A lysine projecting from a helix, with an aspartate one turn away, marked the site on this target, a bacterial ribosome-associated protein. The binder was an antibody Fv. All structures and binding effects described here were computed, and none was measured.

Target sequence: MQTFHLDNHPHVELCDLLKLQGWCDSGAQAKNLIADGQVKVDGVIDTRKRAKIVAGQVVDFAGQQARVVA

Starting Fv: VH: QVQLQQPGAELVQPGTSVRLSCKASGYTFTSEPMHWVKQRPGQGLEWIGEIKPKDGKTNYNEKFKTKATLTVDKSSSTAYMQLSSLTSEDSAVYYCTRSDKFKQPHDYWGQGTLVTVSA VL: DIQMTQSPASLSASVGETVTITCRASGNILLDIAWYQQKQGKSPQLLVYNLDDLADGVPSRFSGSESGTQYSLKINSLQPEDFGSYYCQHNKNGIYTFGSGTKLELK

The two are predicted to dock like this:
Amino acid sequence: MQTFHLDNHPHVELCDLLKLQGWCDSGAQAKNLIADGQVKVDGVIDTRKRAKIVAGQVVDFAGQQARVVA
Amino acid sequence: QVQLQQPGAELVQPGTSVRLSCKASGYTFTSEPMHWVKQRPGQGLEWIGEIKPKDGKTNYNEKFKTKATLTVDKSSSTAYMQLSSLTSEDSAVYYCTRSDKFKQPHDYWGQGTLVTVSA
Amino acid sequence: DIQMTQSPASLSASVGETVTITCRASGNILLDIAWYQQKQGKSPQLLVYNLDDLADGVPSRFSGSESGTQYSLKINSLQPEDFGSYYCQHNKNGIYTFGSGTKLELK
Repeated sequence: MQTFHLDNHPHVELCDLLKLQGWCDSGAQAKNLIADGQVKVDGVIDTRKRAKIVAGQVVDFAGQQARVVA
Repeated sequence: QVQLQQPGAELVQPGTSVRLSCKASGYTFTSEPMHWVKQRPGQGLEWIGEIKPKDGKTNYNEKFKTKATLTVDKSSSTAYMQLSSLTSEDSAVYYCTRSDKFKQPHDYWGQGTLVTVSA
Repeated sequence: DIQMTQSPASLSASVGETVTITCRASGNILLDIAWYQQKQGKSPQLLVYNLDDLADGVPSRFSGSESGTQYSLKINSLQPEDFGSYYCQHNKNGIYTFGSGTKLELK
């Protein structure tokens, strides 16, 4: 379980999170992966490229997980 | 409202150094990286480097690694760039610009400081 | 580092026309491209980021797109305030690179 720190931000957008975790090469690639149904938020597929992810949520991609924290 | 305030001009002599300032307001200074960009007259934009105000970590364009030194003063929310060993090639407008930490593009820009290195 | 070749270097157009400015990348990876507008004597302003996301307050007549290694900024129905210079930018591994620029002038 990896950790993503919001660092005084109220949320992170799903496509930015994938890029910032190093799970894909770019935010543009992340948007394609999300729209293709390859990403889960709290165990449920989320196709919203710019979904706002807040503290306490868990994001899954390709067997990798990150918990978002404050 | 986010603002990045820079002095308008600096006249300097060759072989000296100059320190340019960029005072930030309207957001939490330590939350977003600060960048510097060079634009010579009639020419395009060149990225110089970034500094993360929270911990002072820097990342430079290799071209500028020995020319520019980036620092911050967190107590005054001010970013600085020192340019060393000035030559006529350093005569340019220098912008400070903020990136959004997560989205990463340069979303707010200072008005620029025109540095003129006298002949 | 990935090099960006921006074209055209200059472009003349009339109000109401639709124009397209391109940046071509030297690599084969889908890049995050941002586009900036710089009016004469002013600082650059962000228009588009992450390929096709509009910055806050940017009119919908601006759009970004990609085809292979070619990245485009399209401006539908040019307005008088759209004349100026345009720059693409990519970032990767903490390194930022600007295109050479396109000057958009009133015909």

Numbering runs sequentially along each chain rather than by an antibody scheme. Binder residues are labelled heavy or light, and unlabelled residues belong to the target. At the start, the heavy chain covered the loop around His9, the light chain lay along Asp25 to Lys31, and both reached that central lysine, Lys19. Each step mutated the incumbent, the best design so far.

Step 1 set heavy K103P + light D53N + light N91L against the starting design, and predicted binding came out far worse. Light Asp53 had formed a salt bridge with Lys31, light Asn91 had hydrogen-bonded to Lys19, and heavy Lys103 had sat near the like-charged Arg50. The variant had no reliable docking geometry, so the loss could not be traced to one mutation.

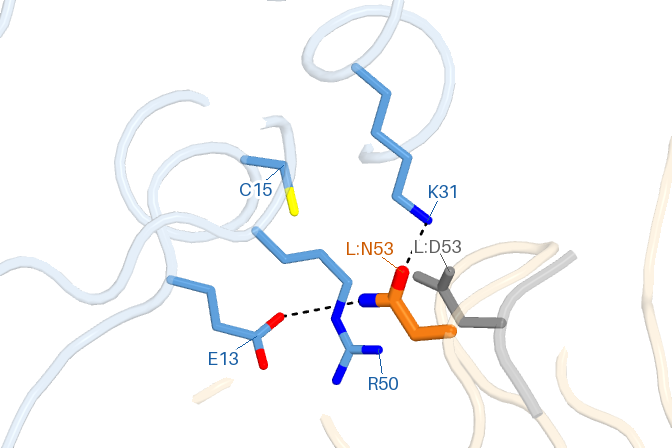
Light D53N beside Glu13, Cys15, Lys31 and Arg50, with the old side chain gray, the new one orange and target residues blue. Here and below, any dashes link polar atoms that lie close in one sampled model; only those that persist from model to model count as bonds in the text.

In step 2, owing to light L51V + light D53S, the modelled complex weakened. Light Val51 still packed against Ala28, but light Ser53 offered Lys31 only a hydrogen bond in place of a salt bridge. Light Leu30 also lost its contacts with Ser26 and Ala28. Either the missing charge or this rearrangement could have contributed.

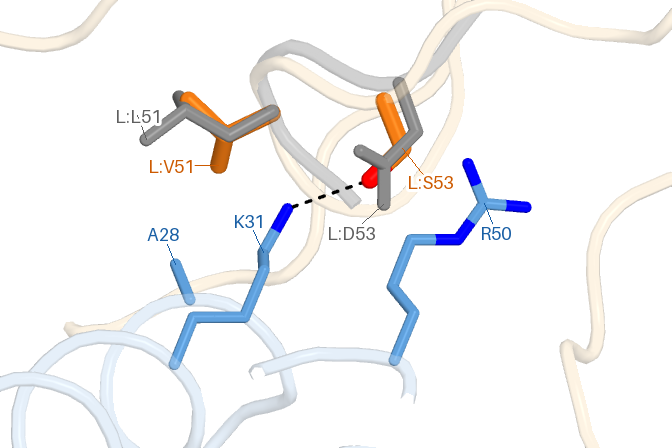
Light D53S + light L51V with Ala28, Lys31 and Arg50.

Judged against the incumbent, step 3's heavy S31H variant had a predicted hold neither firmer nor looser. The histidine packed against His9, which the serine had only grazed, but the added contact brought no evident gain, and the serine stayed.

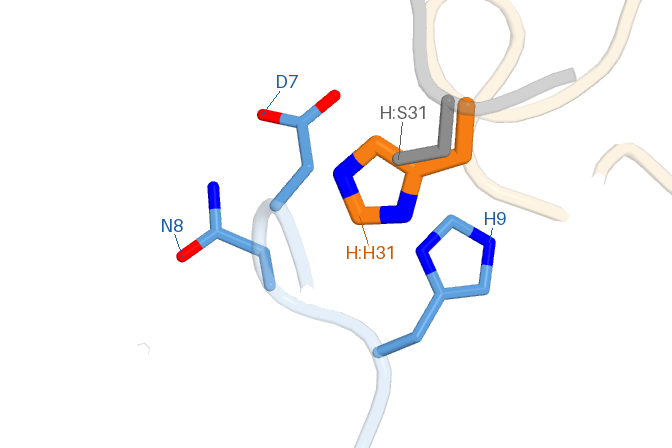
Heavy S31H with Asp7, Asn8 and His9.

Predicted affinity following heavy K101L + heavy K103R + light I29T, in step 4, decreased sharply. Heavy Leu101 lacked the lysine's salt bridge to Asp7 and its packing on His9. Heavy Arg103 merely brushed Glu13 and Asp16, and light Thr29 scarcely reached Asp25. Hydrogen bonds from heavy Gln104 to Lys19 and light Tyr49 to Arg50 also vanished, suggesting a broadly disturbed fit.

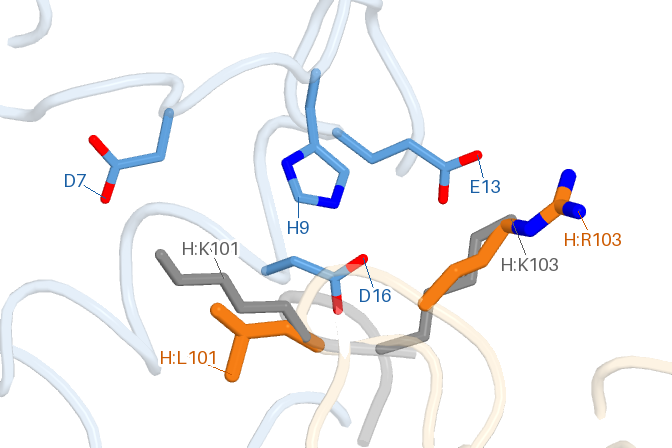
Heavy K103R + heavy K101L with Asp7, His9, Glu13 and Asp16.

Step 5 compared heavy K101L + light L30N with the incumbent, and predicted binding was better. This time heavy Leu101 packed on His9, though it still gave up the Asp7 salt bridge. Light Asn30 kept the backbone hydrogen bond to Ser26 while shedding the packing on Ala28. Losses among the contacts did not explain the gain, but the leucine alone was evidently not enough to cause the previous step's drop. Both mutations were carried forward.

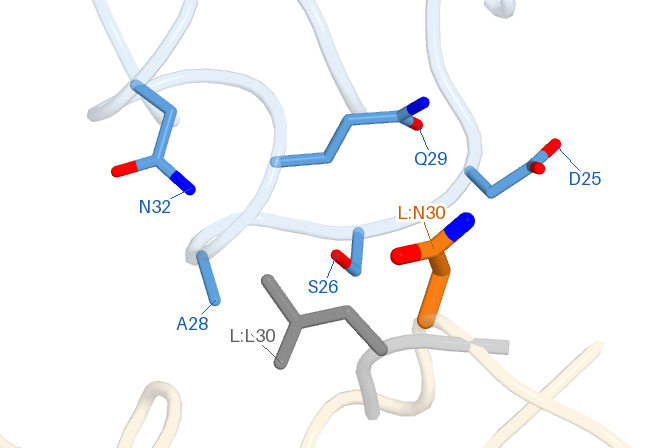
Light L30N with Asp25, Ser26, Ala28, Gln29 and Asn32.

Owing to light D32N + light N50Y in step 6, the computed complex weakened. Light Asp32 had paired with Lys19 and hydrogen-bonded to the Gly27 backbone, whereas the neutral asparagine only skimmed Ser26. Light Tyr50 traded a backbone hydrogen bond with Lys31 for a hydrogen bond to Asp16 and packing on Asp16, Lys19 and Gly27. The ring apparently could not repay what was lost.

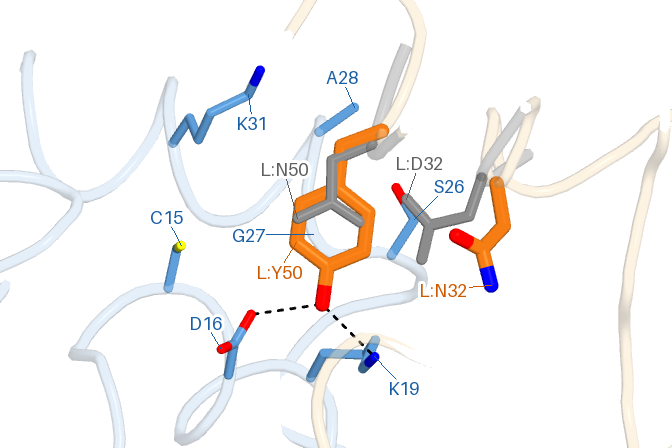
Light N50Y + light D32N with Asp16, Lys19, Ser26, Gly27 and Lys31.

Judged against the incumbent, step 7's heavy S99A + light L51N + light A55E variant had a firmer predicted hold. Light Asn51 touched Ala28 less than the leucine had, and the other positions made no lasting target contact before or after. The contacts left the gain unexplained, and all three mutations joined the incumbent.

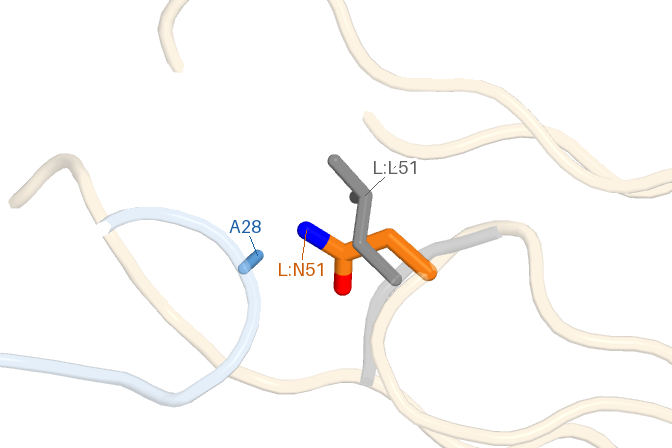
Light L51N with Ala28.

With light N30Y + light L31I in step 8, predicted affinity decreased. Light Tyr30 packed against Gln29 but lost the backbone hydrogen bond to Ser26, while light Ile31 stayed as marginal as the leucine. The bulkier side chains may have shifted CDR-L1 away from that bond.

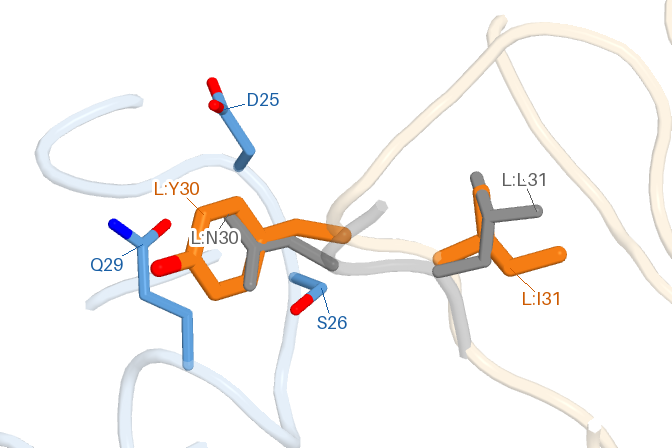
Light N30Y + light L31I with Asp25, Ser26 and Gln29.

Step 9 tested light N91L alone, and predicted binding was equivalent to the incumbent's. The leucine dropped a hydrogen bond to Lys19 and made no stable contact instead. That bond, which had already come and gone between models, seemed dispensable, perhaps because light Asp32 and heavy Gln104 also engaged the lysine. The mutation was not kept.

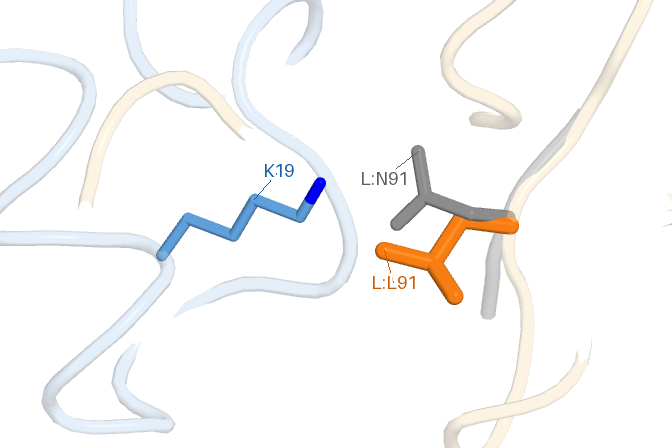
Light N91L with Lys19.

Owing to heavy L101I + heavy K103P in step 10, the modelled complex weakened greatly, and its geometry became uncertain. In the incumbent, heavy Leu101 packed on His9, and heavy Lys103 now bridged to Glu13 and Asp16. Proline removes that charge and constrains the backbone, which made it a suspect here as in step 1, though it was never tested alone.

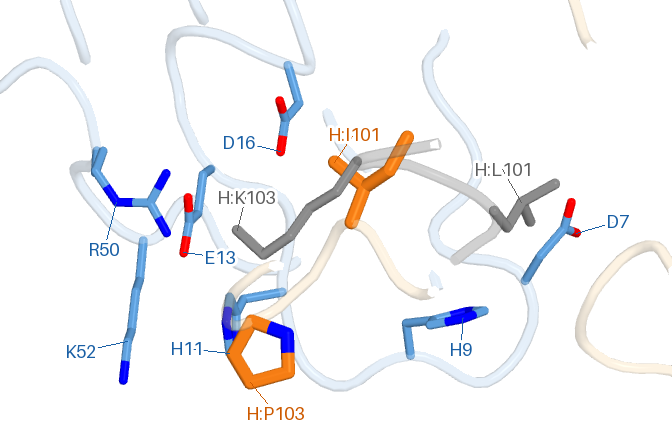
Heavy K103P + heavy L101I, laid onto the earlier design's pose, with Asp7, His9, Glu13, Asp16 and Arg50.

Judged against the incumbent, step 11's light D32L + light D53L variant had a far looser predicted hold and no dependable placement. The aspartates had paired with Lys19 and Lys31 respectively, and light Asp32 had also bonded to the backbone of Gly27 and Ala28. Leucine resembles aspartate in shape, but its side chain can form neither kind of bond.

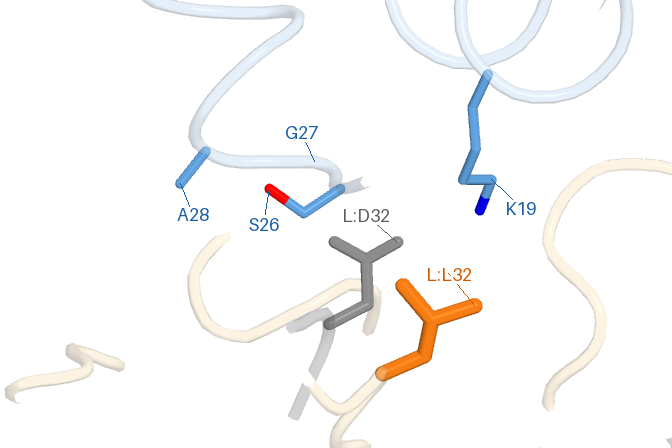
Light D32L with Lys19, Ser26, Gly27 and Ala28.

Predicted affinity following heavy K103D, in step 12, decreased steeply. Salt bridges to Glu13 and Asp16 gave way to a negative charge close to both, and light Tyr49 lost its hydrogen bond to Arg50. The lysine's proximity to Arg50 might have looked like a flaw, but this single mutation suggested that the acidic neighbors mattered more.

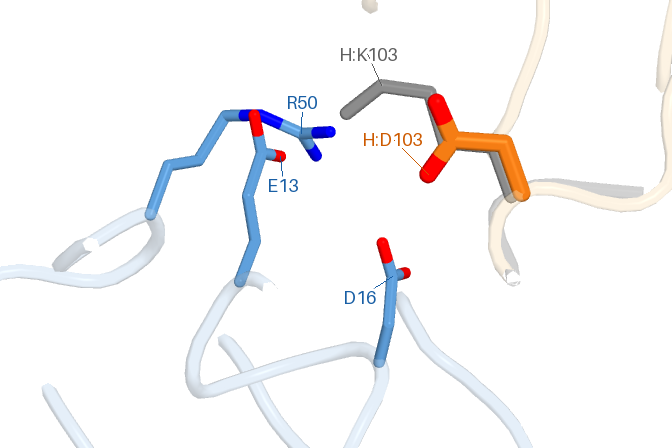
Heavy K103D with Glu13, Asp16 and Arg50.

Step 13 set heavy S31E + heavy L101Y against the incumbent, and predicted binding was worse. Heavy Glu31 gained a backbone hydrogen bond with His9, and heavy Tyr101 hydrogen-bonded to Asp7 while packing on it and His9. However, heavy Lys54 lost its salt bridge to Asp7, so the new contacts may have displaced a more valuable one.

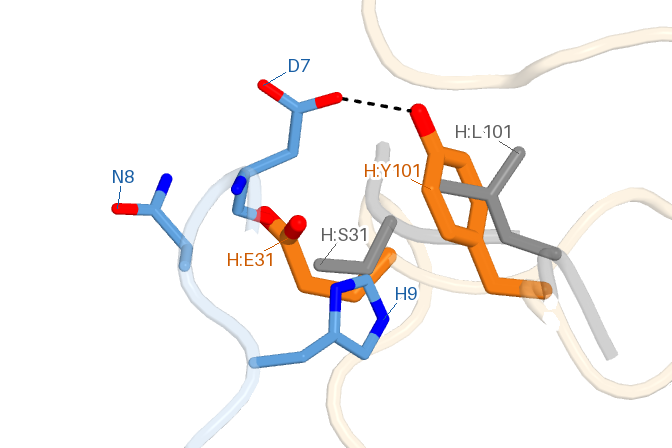
Heavy L101Y + heavy S31E with Asp7, Asn8 and His9.

In step 14, owing to light N30A + light L31T + light D53T, the computed complex weakened. Light Ala30 lost the backbone bond to Ser26, and light Thr31 remained peripheral. Light Thr53 reduced the Lys31 salt bridge to a hydrogen bond, as serine had in step 2, again hinting that a hydroxyl was a poor substitute for the charge.

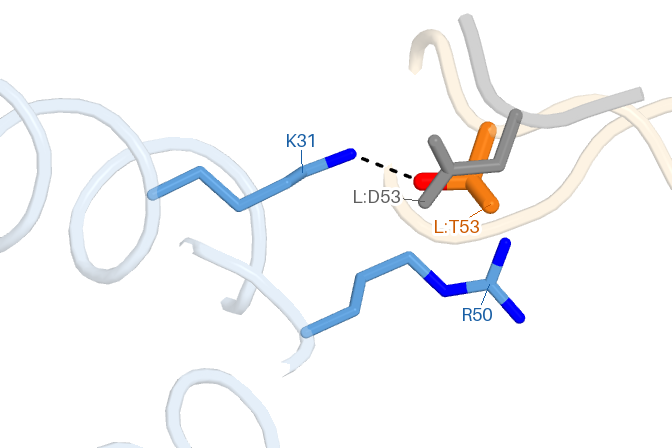
Light D53T with Lys31 and Arg50.

Judged against the incumbent, step 15's heavy E32M + light D32T + light D53L variant had a much looser predicted hold. The mutations removed the acidic partners of His9, Lys19 and Lys31 at once. No trustworthy arrangement emerged, so their separate costs remained unknown.

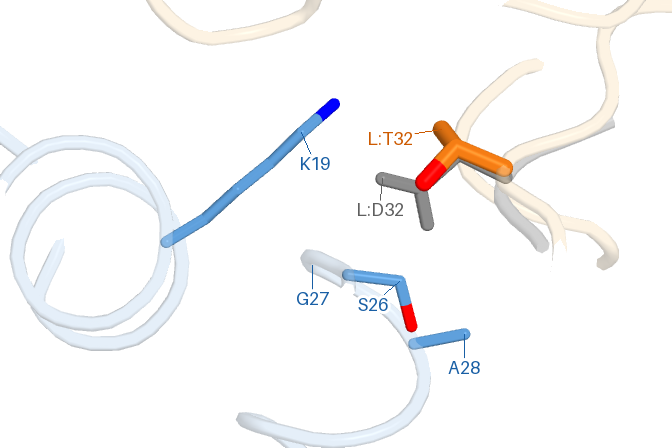
Light D32T, laid onto the earlier design's pose, with Lys19, Ser26, Gly27 and Ala28.

With light D32A + light N50F in step 16, predicted affinity decreased markedly. Light Ala32 hardly reached Lys19 or Gly27, and light Phe50 packed where the tyrosine had, with no hydroxyl for Asp16. Hydrogen bonds to Ser26 and Arg50 disappeared, and light Asp53 came close to the like-charged Asp16. Aromatic packing again seemed unable to replace the polar network.

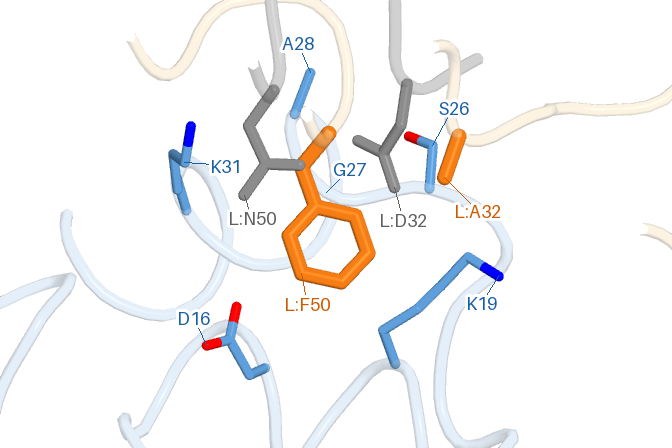
Light N50F + light D32A with Asp16, Lys19, Ser26, Gly27 and Lys31.

Step 17 compared heavy P105V with the incumbent, and predicted binding was better, so the valine was kept. Neither residue made persistent contact with the target. Removing proline's backbone constraint may have helped the preceding CDR-H3 residues settle, though the contacts did not show this.

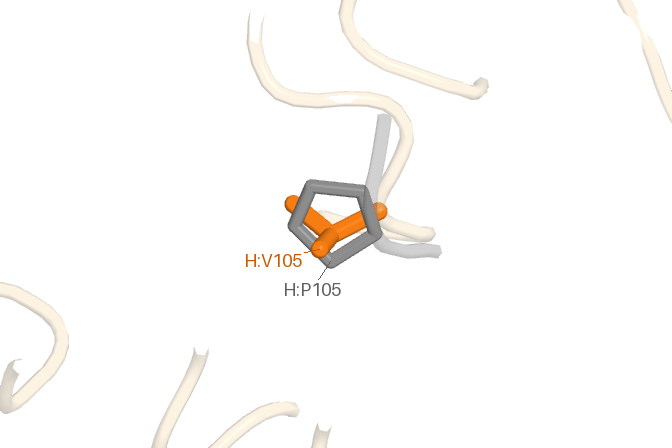
Heavy P105V, with no target residue close enough to be drawn.

Following heavy T28N in step 18, the modelled complex stayed about as strong as before. This CDR-H1 position did not consistently touch the target with either side chain, and the threonine remained.

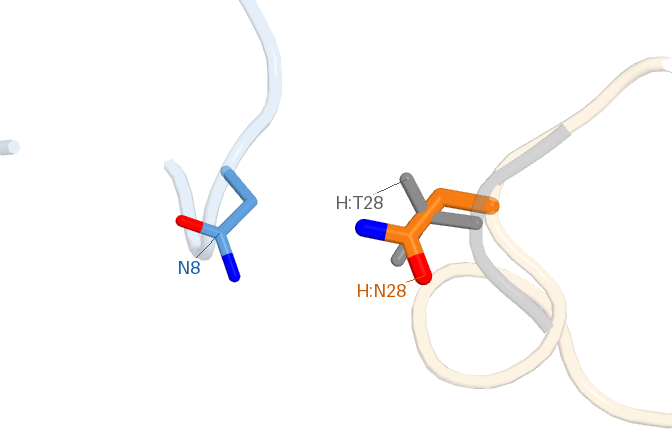
Heavy T28N with Asn8.

The best design overall came from step 17 and carried heavy S99A + K101L + P105V with light L30N + L51N + A55E. Its interface was modelled with confidence, and its predicted binding was far better than the start's.

Final Fv: VH: QVQLQQPGAELVQPGTSVRLSCKASGYTFTSEPMHWVKQRPGQGLEWIGEIKPKDGKTNYNEKFKTKATLTVDKSSSTAYMQLSSLTSEDSAVYYCTRADLFKQVHDYWGQGTLVTVSA VL: DIQMTQSPASLSASVGETVTITCRASGNINLDIAWYQQKQGKSPQLLVYNNDDLEDGVPSRFSGSESGTQYSLKINSLQPEDFGSYYCQHNKNGIYTFGSGTKLELK

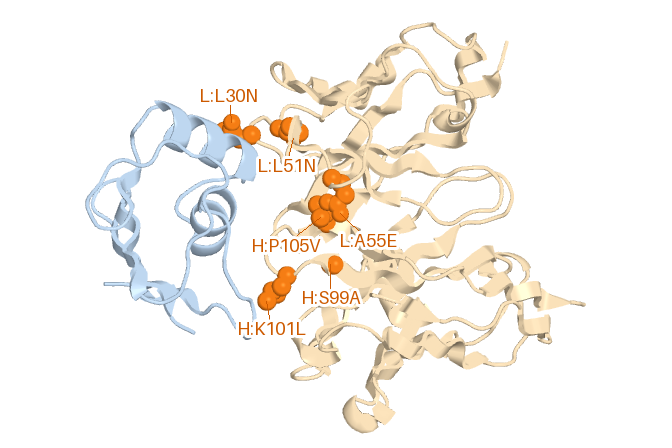
The whole final complex, with the target pale blue, the binder pale orange and side chains that differ from the start as orange spheres.

For this target, the predictions favored acidic light-chain residues facing the lysines: light Asp32 for Lys19 and the Gly27 and Ala28 backbone, and light Asp52 and Asp53 for Lys31. Every variant replacing light Asp32 or Asp53 lost ground, although always alongside other mutations. On the heavy chain they favored heavy Lys103 near Glu13, heavy Lys54 paired with Asp7, and heavy Glu32 and Leu101 against His9. Heavy Phe102, never mutated, supplied the main hydrophobic contact, against Phe4, Leu6, His9, Val12 and Leu20. Heavy Gln104 and light Tyr49 added hydrogen bonds to Lys19 and Arg50.

The predictions argued against aspartate at heavy 103, and less directly against proline there and against aromatic additions that came at the expense of polar bonds. They favored keeping the charge pairs intact while varying the supporting positions, such as heavy 105, where valine served better than proline.